Design review of a minibinder against a Ruminococcus phage protein

Target, a phage protein from Ruminococcus (possibly a single domain of it): MESILIGYLNSKGYTAYGEEPEKPPREYLVVGKVGSRHTNHIDGAVITIRSYSGSMEQAAELNKHIKRIMLYELPELSDIVGVYLNSDYPQADPDTRRYRYQAVYDITYYEDYEE

Starting binder, 88 residues: SREELLEEAGRALERYKRIAEREEDLKELLVYYDFFAAVAEQVSRTGRIDEEKREALQANLEMIREEESEEAYEAAREFVELIEEALQ

A model of the two together, with the target as the first chain:
């Protein structure tokens, strides 16, 4: 799921990674997975998307654009059943004190093509 | 009591909001207000807060300290201290 999301977000013009890069640009996304479930060809994943920018207000604005994509555009993909926002909030990076805004999504999707 | 601490935290949070709304340069600090309010609501309802949000309180307060408003920082610091005490 993460690799699909990273590719999708990059195709939309954003710089997305699966883990914190060593030399990040000023503005970027980090996609992570908290957990997953698999039941009868239906998978659920809890996905974090962390938006980084040059100020907390700018990170929140980036997060707002990503939320629109995740909630309204991503579900148009045929393998996606639904995307739900669990929570989002400002979460400065404790190690580097960088401006970071975190969103947590519940994504339900089909894995029938992997049979 | 936890209720009294949360009432004091609510007053500190409202003071933070008023300070942030007062000046054009400080309106960016309103980005933290909804998070602080949500934390207070969760502690009021459950008596708990998850570890990631507790850590975010401290990390976000540190970023507010680096802004050019001692008043806003003091209000946010008071809020966080009262929340931490209410969790004891």
């Amino acid at each position: 799921m993460e690799s699909i999301l990273i590719g999708y977000l990059n195709s939309k013009g954003y710089t997305a990674y699966g883990e914190e890069p060593e030399k990040p640009p000023r503005e970027y996304l980090v996609v992570g997975k908290v957990g997953s479930r698999h039941t009868n060809h239906i998978d659920g994943a809890v996905i974090t998307i962390r938006s980084y920018s040059g100020s907390m207000e700018q990170a929140a604005e980036l997060n707002k654009h990503i939320k629109r994509i995740m909630l309204y555009e991503l579900p148009e993909l045929s393998d996606i059943v639904g995307v739900y926002l669990n929570s989002d909030y400002p979460q400065a990076d404790p190690d580097t004190r960088r401006y970071r805004y975190q969103a947590v999504y519940d994504i339900t999707y089909y894995e029938d093509y992997e049979e | 009591s936890r209720e009294e601490l949360l009432e004091e935290a609510g007053r500190a949070l409202e003071r933070y909001k008023r300070i942030a709304e007062r000046e054009e340069d400080l309106k960016e600090l309103l980005v933290y207000y909804d998070f602080f309010a949500a934390v207070a609501e969760q502690v009021s309802r459950t008596g708990r807060i998850d570890e990631e949000k507790r850590e975010a309180l401290q990390a976000n307060l540190e970023m507010i300290r680096e802004e050019e408003s001692e008043e806003a920082y003091e209000a946010a610091r008071e809020f966080v201290e009262l929340i931490e005490e209410a969790l004891q």

All structures here are computed, and every verdict on binding is a prediction drawn from them rather than a measurement.

1. The first mutant is Val31Ala, in the binder's second helix, where the valine rests against target Met56. By the model's reckoning, it binds as well as the starting design, which remains the incumbent. The alanine still touches Met56 and adds target Glu57, so a smaller nonpolar side chain appears sufficient here.

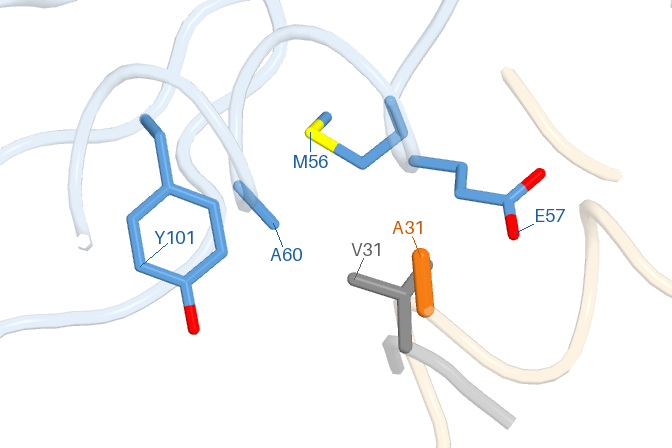
Val31Ala near target Met56, Glu57, Ala60 and Tyr101, with the old side chain gray, the new one orange and target residues blue. Only one of the repeated predictions is pictured each time, with dashes for its possible hydrogen bonds; the discussion ignores those that don't recur across predictions.

2. Glu28Ile/Ala56Thr alters the second and third helices. Binder Glu28 lies against target Glu57 despite their shared charge, and binder Ala56 meets target Tyr89 and Gln91. The predicted result is a large setback. No reliable pose emerges. Both new side chains branch close to the backbone, which can strain a helix or crowd an interface, but their effects cannot be separated.

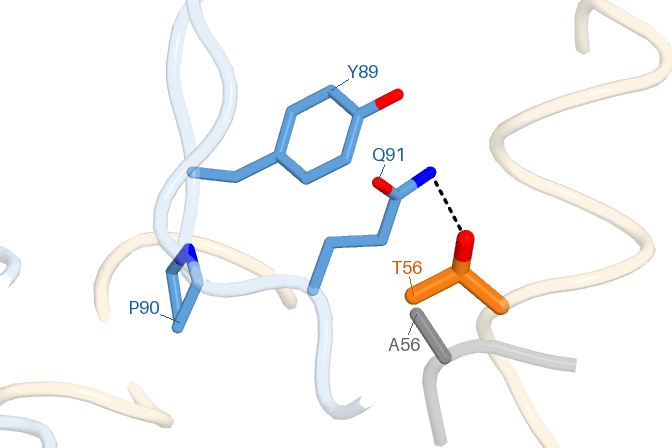
Ala56Thr beside target Tyr89, Pro90 and Gln91.

3. Glu52Asp/Asn60Glu changes the third helix. Binder Glu52 only grazes target Tyr89, Gln91 and Gln102, while binder Asn60 sits on target Pro90 and hydrogen-bonds to the backbone of Pro90 and Ala92. With these substitutions, predicted affinity falls steeply. The mutant cannot be placed with confidence. Losing the asparagine's hydrogen bonds is a plausible cause, though Glu52Asp may contribute.

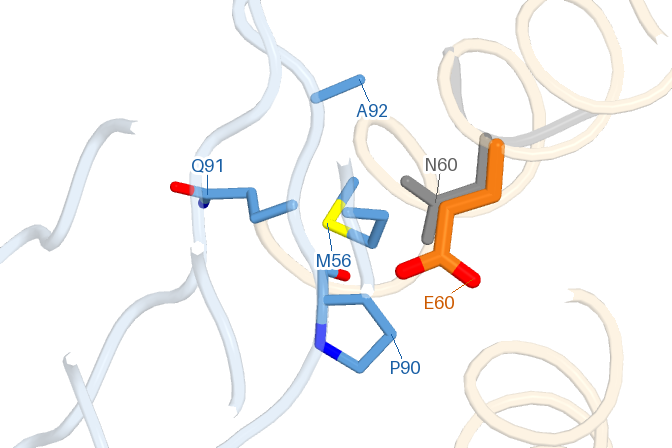
Asn60Glu, overlaid on the incumbent's pose, near target Pro90, Gln91 and Ala92.

4. Asn60Asp alone replaces the amide that bonds to the backbone of target Pro90 and Ala92. The complex is likely far looser than the incumbent's, and its geometry is uncertain. Aspartate has nearly the shape of asparagine, but it is charged and cannot donate a hydrogen bond, which suggests that this site needs the amide's chemistry and not just its size.

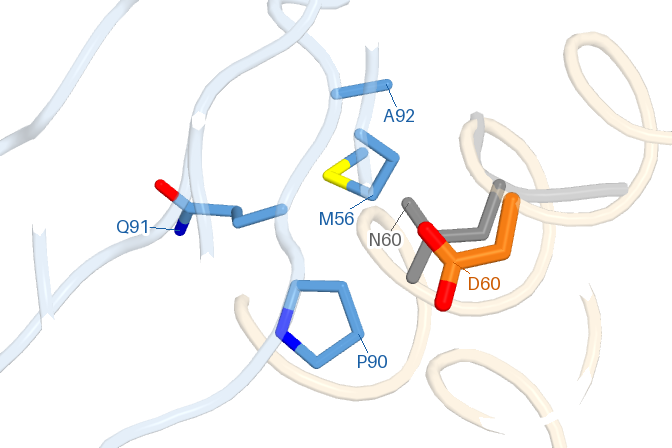
Asn60Asp, overlaid on the incumbent's pose, near target Pro90, Gln91 and Ala92.

5. Val31Phe/Ala56His puts rings in place of the binder's valine at target Met56 and its alanine at target Tyr89 and Gln91. Computed affinity stands far below the incumbent's. No dependable pose is found. Either ring could hold the helices away from the target, and the pair does not reveal which.

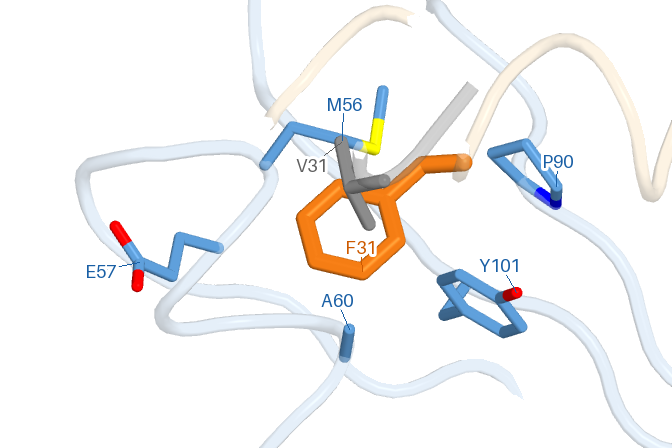
Val31Phe among target Met56, Glu57, Ala60, Pro90 and Tyr101.

6. Glu3Arg/Leu26Glu changes binder residues in the first and second helices, neither in steady contact with the target. For predicted binding the pair is beneficial, and the mutant becomes the incumbent. The new side chains also stay clear of the target, but nearby, binder Lys27 now meets target Glu57. Binder Glu28 shifts from Glu57 to target Ser55 and hydrogen-bonds to the backbone of target Met56. The second helix may be better seated, though neither substitution can be credited alone.

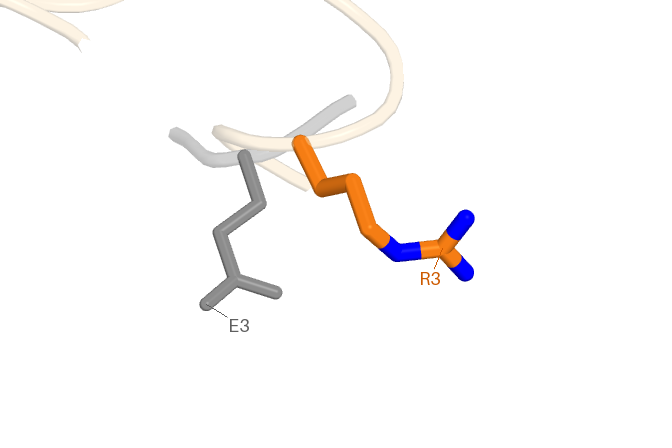
Glu3Arg, with no target residue close enough to draw.

7. Glu8Arg reverses a charge in the binder's first helix, at a position with no lasting target contact. The model rates this mutant a stronger binder than the incumbent, and it is carried forward. The arginine makes no steady contact either, and binder Glu67 loses a hydrogen bond to target Tyr99, so the contacts do not explain the gain. A more favorable overall charge is one possibility, since the target is acidic.

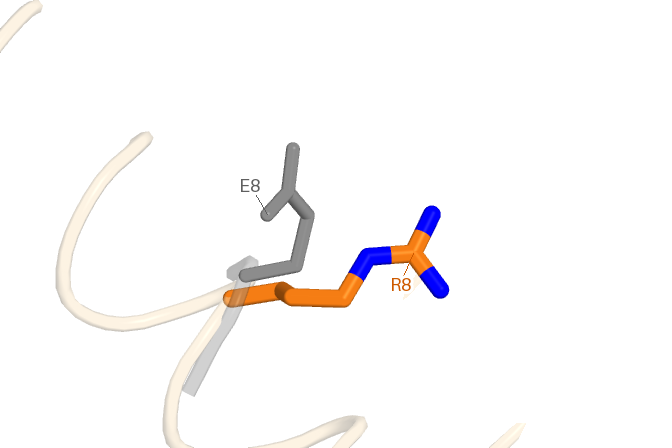
Glu8Arg, with no target residue in range.

8. Phe35Trp/Ala56Ile enlarges binder residues that share target Tyr89: Phe35 also touches target Pro90, and Ala56 touches target Gln91. In the prediction, this is a setback. Both replacements keep those partners and binder Glu67 gains a salt bridge to target Arg97, but binder Lys53 leaves Tyr89 and binder Asn60 no longer packs against Pro90. Extra bulk at either position may push the neighbors off the target.

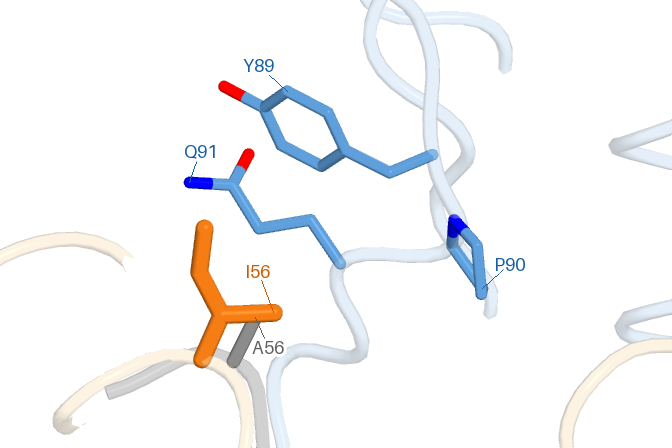
Ala56Ile beside target Tyr89, Pro90 and Gln91.

9. Ala59Gly removes a methyl group in the binder's third helix that touches target Ala92. Expected affinity holds steady, and the incumbent stays. Glycine only brushes target Ala92 and Pro94, so the methyl contact seems to contribute little.

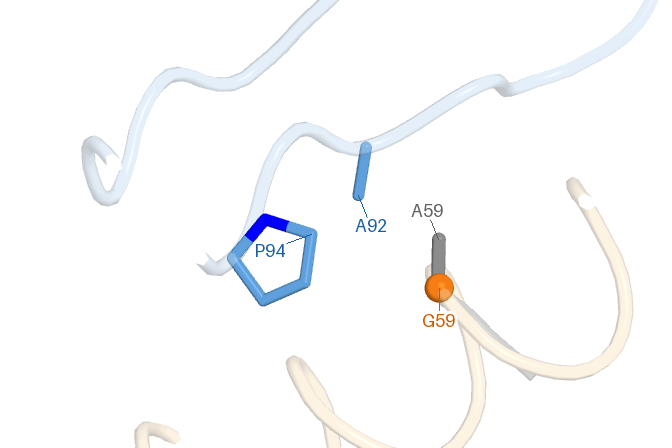
Ala59Gly near target Ala92 and Pro94.

10. Tyr32Gln/Glu66Gln replaces the binder's tyrosine against target Met56 and a glutamate that forms a salt bridge with target Arg97. The complex is likely no different in strength, and the pair is not kept. Binder Gln32 lies on target Pro90, while Gln66 touches target Pro94 and hydrogen-bonds to its backbone. Binder Glu67 takes up a salt bridge with Arg97, which may offset the one lost.

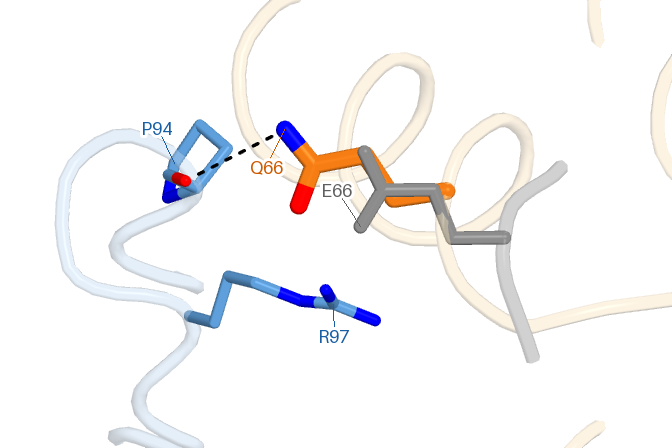
Glu66Gln near target Pro94 and Arg97.

11. Leu13Ala/Gln42Glu changes positions in the binder's first and second helices that have no steady hold on the target. Predicted affinity stands above the incumbent's, and this mutant takes its place. Neither new residue engages the target, yet binder Tyr32 gains target Pro90, and binder Glu67 lies against target Tyr99 and hydrogen-bonds to it. A subtle repacking of the helices could be responsible, with each substitution's share unknown.

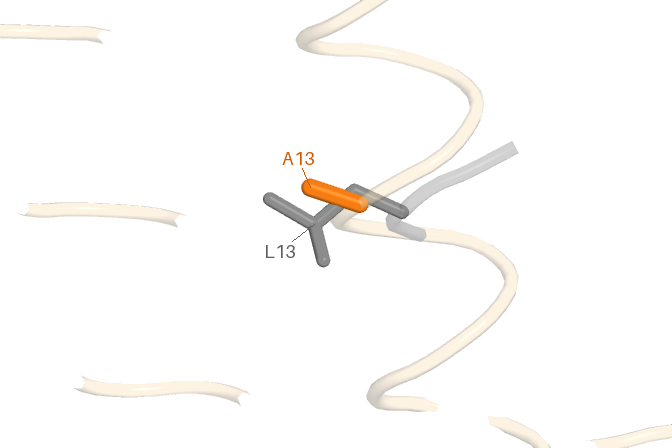
Leu13Ala, with no target residue near enough to show.

12. Asn60Tyr places an aromatic ring where the binder's amide bonds to the backbone of target Pro90 and Ala92. For modelled binding, the substitution is very harmful. No credible pose remains. Tyrosine is probably too large, and like aspartate and glutamate it cannot reproduce the amide's hydrogen bonding.

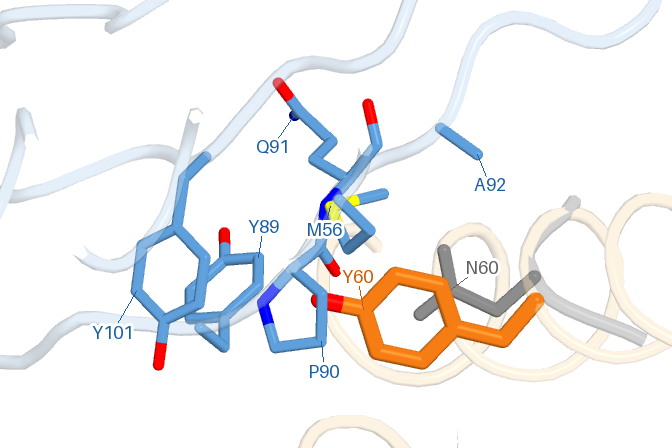
Asn60Tyr, overlaid on the incumbent's pose, among target Met56, Tyr89, Pro90, Ala92 and Tyr101.

13. Phe35Gln/Glu52Asp alters the binder's ring on target Tyr89 and Pro90, along with a glutamate that in the incumbent forms a salt bridge with target Arg50 and hydrogen bonds with target Gln91 and Gln102. By the model's estimate, the mutant is a far weaker binder. Gln35 touches Pro90 and bonds to its backbone but loses Tyr89. The shorter Asp52 gives up its polar partners and merely skims Tyr89. Either loss could account for the drop.

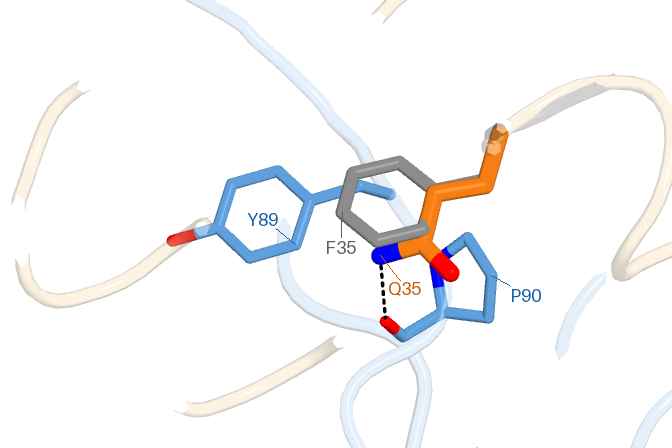
Phe35Gln beside target Tyr89 and Pro90.

14. Glu66Leu removes the charge from a binder residue salt-bridged to target Arg97. The forecast is a neutral change, so the incumbent stays. Leucine lies against target Pro94 and Arg97, and its backbone hydrogen-bonds to Arg97, while binder Glu67 loses target Tyr99. The new contacts may balance the losses, and as with glutamine here, the salt bridge appears dispensable.

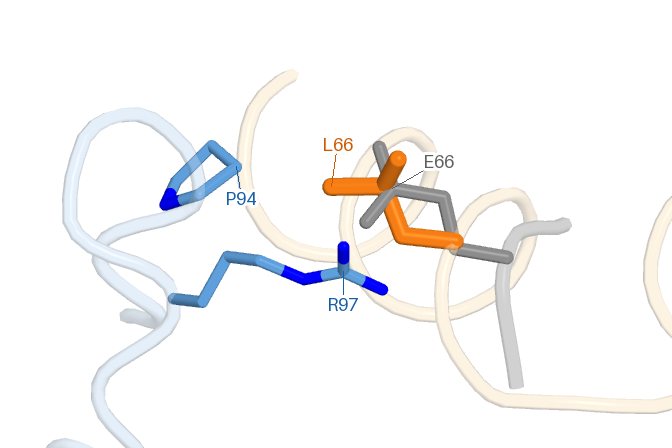
Glu66Leu near target Pro94 and Arg97.

15. Glu28Leu replaces a binder glutamate that now rests on target Ser55 and Met56 and hydrogen-bonds to the backbone of Met56 and Glu57. Computed affinity falls. Leucine hardly reaches these residues, and binder Val31 loses Glu57. The backbone hydrogen bonds, which neither leucine nor the earlier isoleucine can make with its side chain, seem to outweigh any repulsion from Glu57.

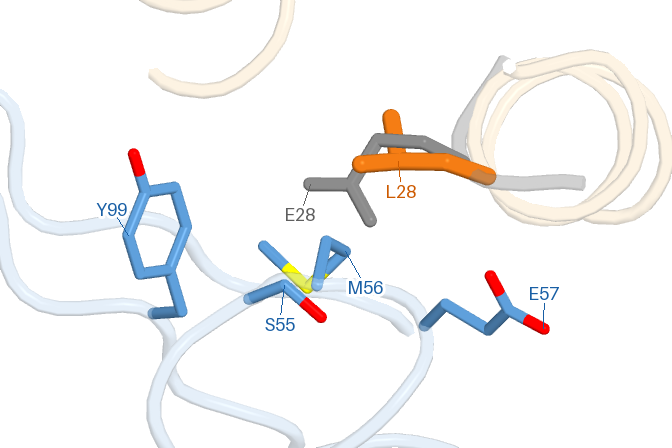
Glu28Leu near target Ser55, Met56 and Glu57.

16. Met63Trp enlarges a residue of the binder's third helix that nestles among target Ala92, Pro94, Arg97 and Tyr99. The complex is likely much looser than the incumbent's. Tryptophan retains only Ala92 and Arg97, and binder Ala59 and Glu62 also lose Pro94. A flexible methionine probably follows this loop in a way that a broad, rigid ring cannot.

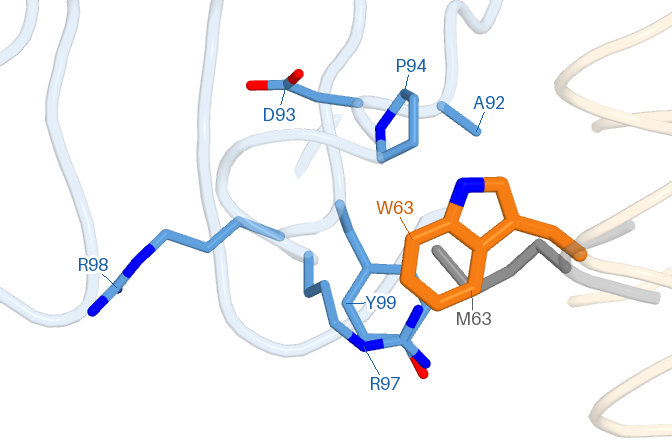
Met63Trp among target Ala92, Pro94, Arg97 and Tyr99.

The best design is mutant 11, which carries Glu3Arg/Glu8Arg/Leu13Ala/Leu26Glu/Gln42Glu. It has a confidently modelled interface and is predicted to bind far better than the starting design.

Final binder: SRRELLERAGRAAERYKRIAEREEDEKELLVYYDFFAAVAEEVSRTGRIDEEKREALQANLEMIREEESEEAYEAAREFVELIEEALQ

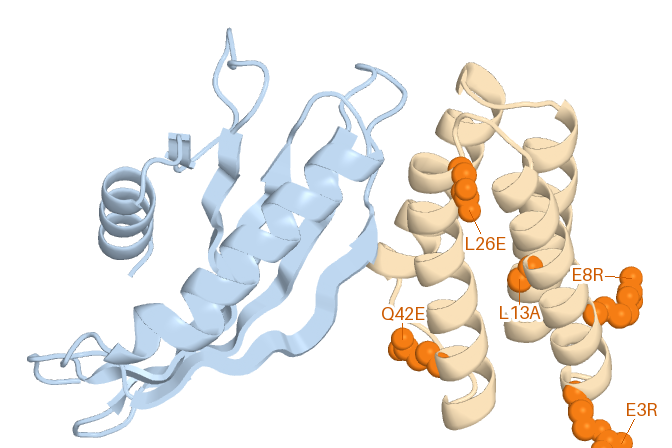
The final complex, with the target pale blue, the binder pale orange and side chains that differ from the start as orange spheres.

The predictions favor a binder whose second and third helices cover target Ser55 to Glu57 and the stretch from Tyr89 to Tyr99. The best-supported needs are an asparagine at binder position 60 for the backbone of target Pro90 and Ala92, a flexible methionine at 63 for the adjoining loop, and a glutamate at 28 for the backbone of target Met56 and Glu57. On the weaker evidence of paired substitutions, they also favor phenylalanine at 35 against target Tyr89 and Pro90, glutamate at 52 to reach target Arg50, Gln91 and Gln102, and small side chains at 31 and 56.

Binder positions 59 and 66 look more forgiving, as does 32, though it is changed only in a pair. The predictions disfavor added bulk in the middle of the interface and the loss of side chains that bond to the target's backbone at 28 and 60. Every predicted gain comes from substitutions outside the contact surface, so the favored course is to preserve these contacts and vary the helices behind them.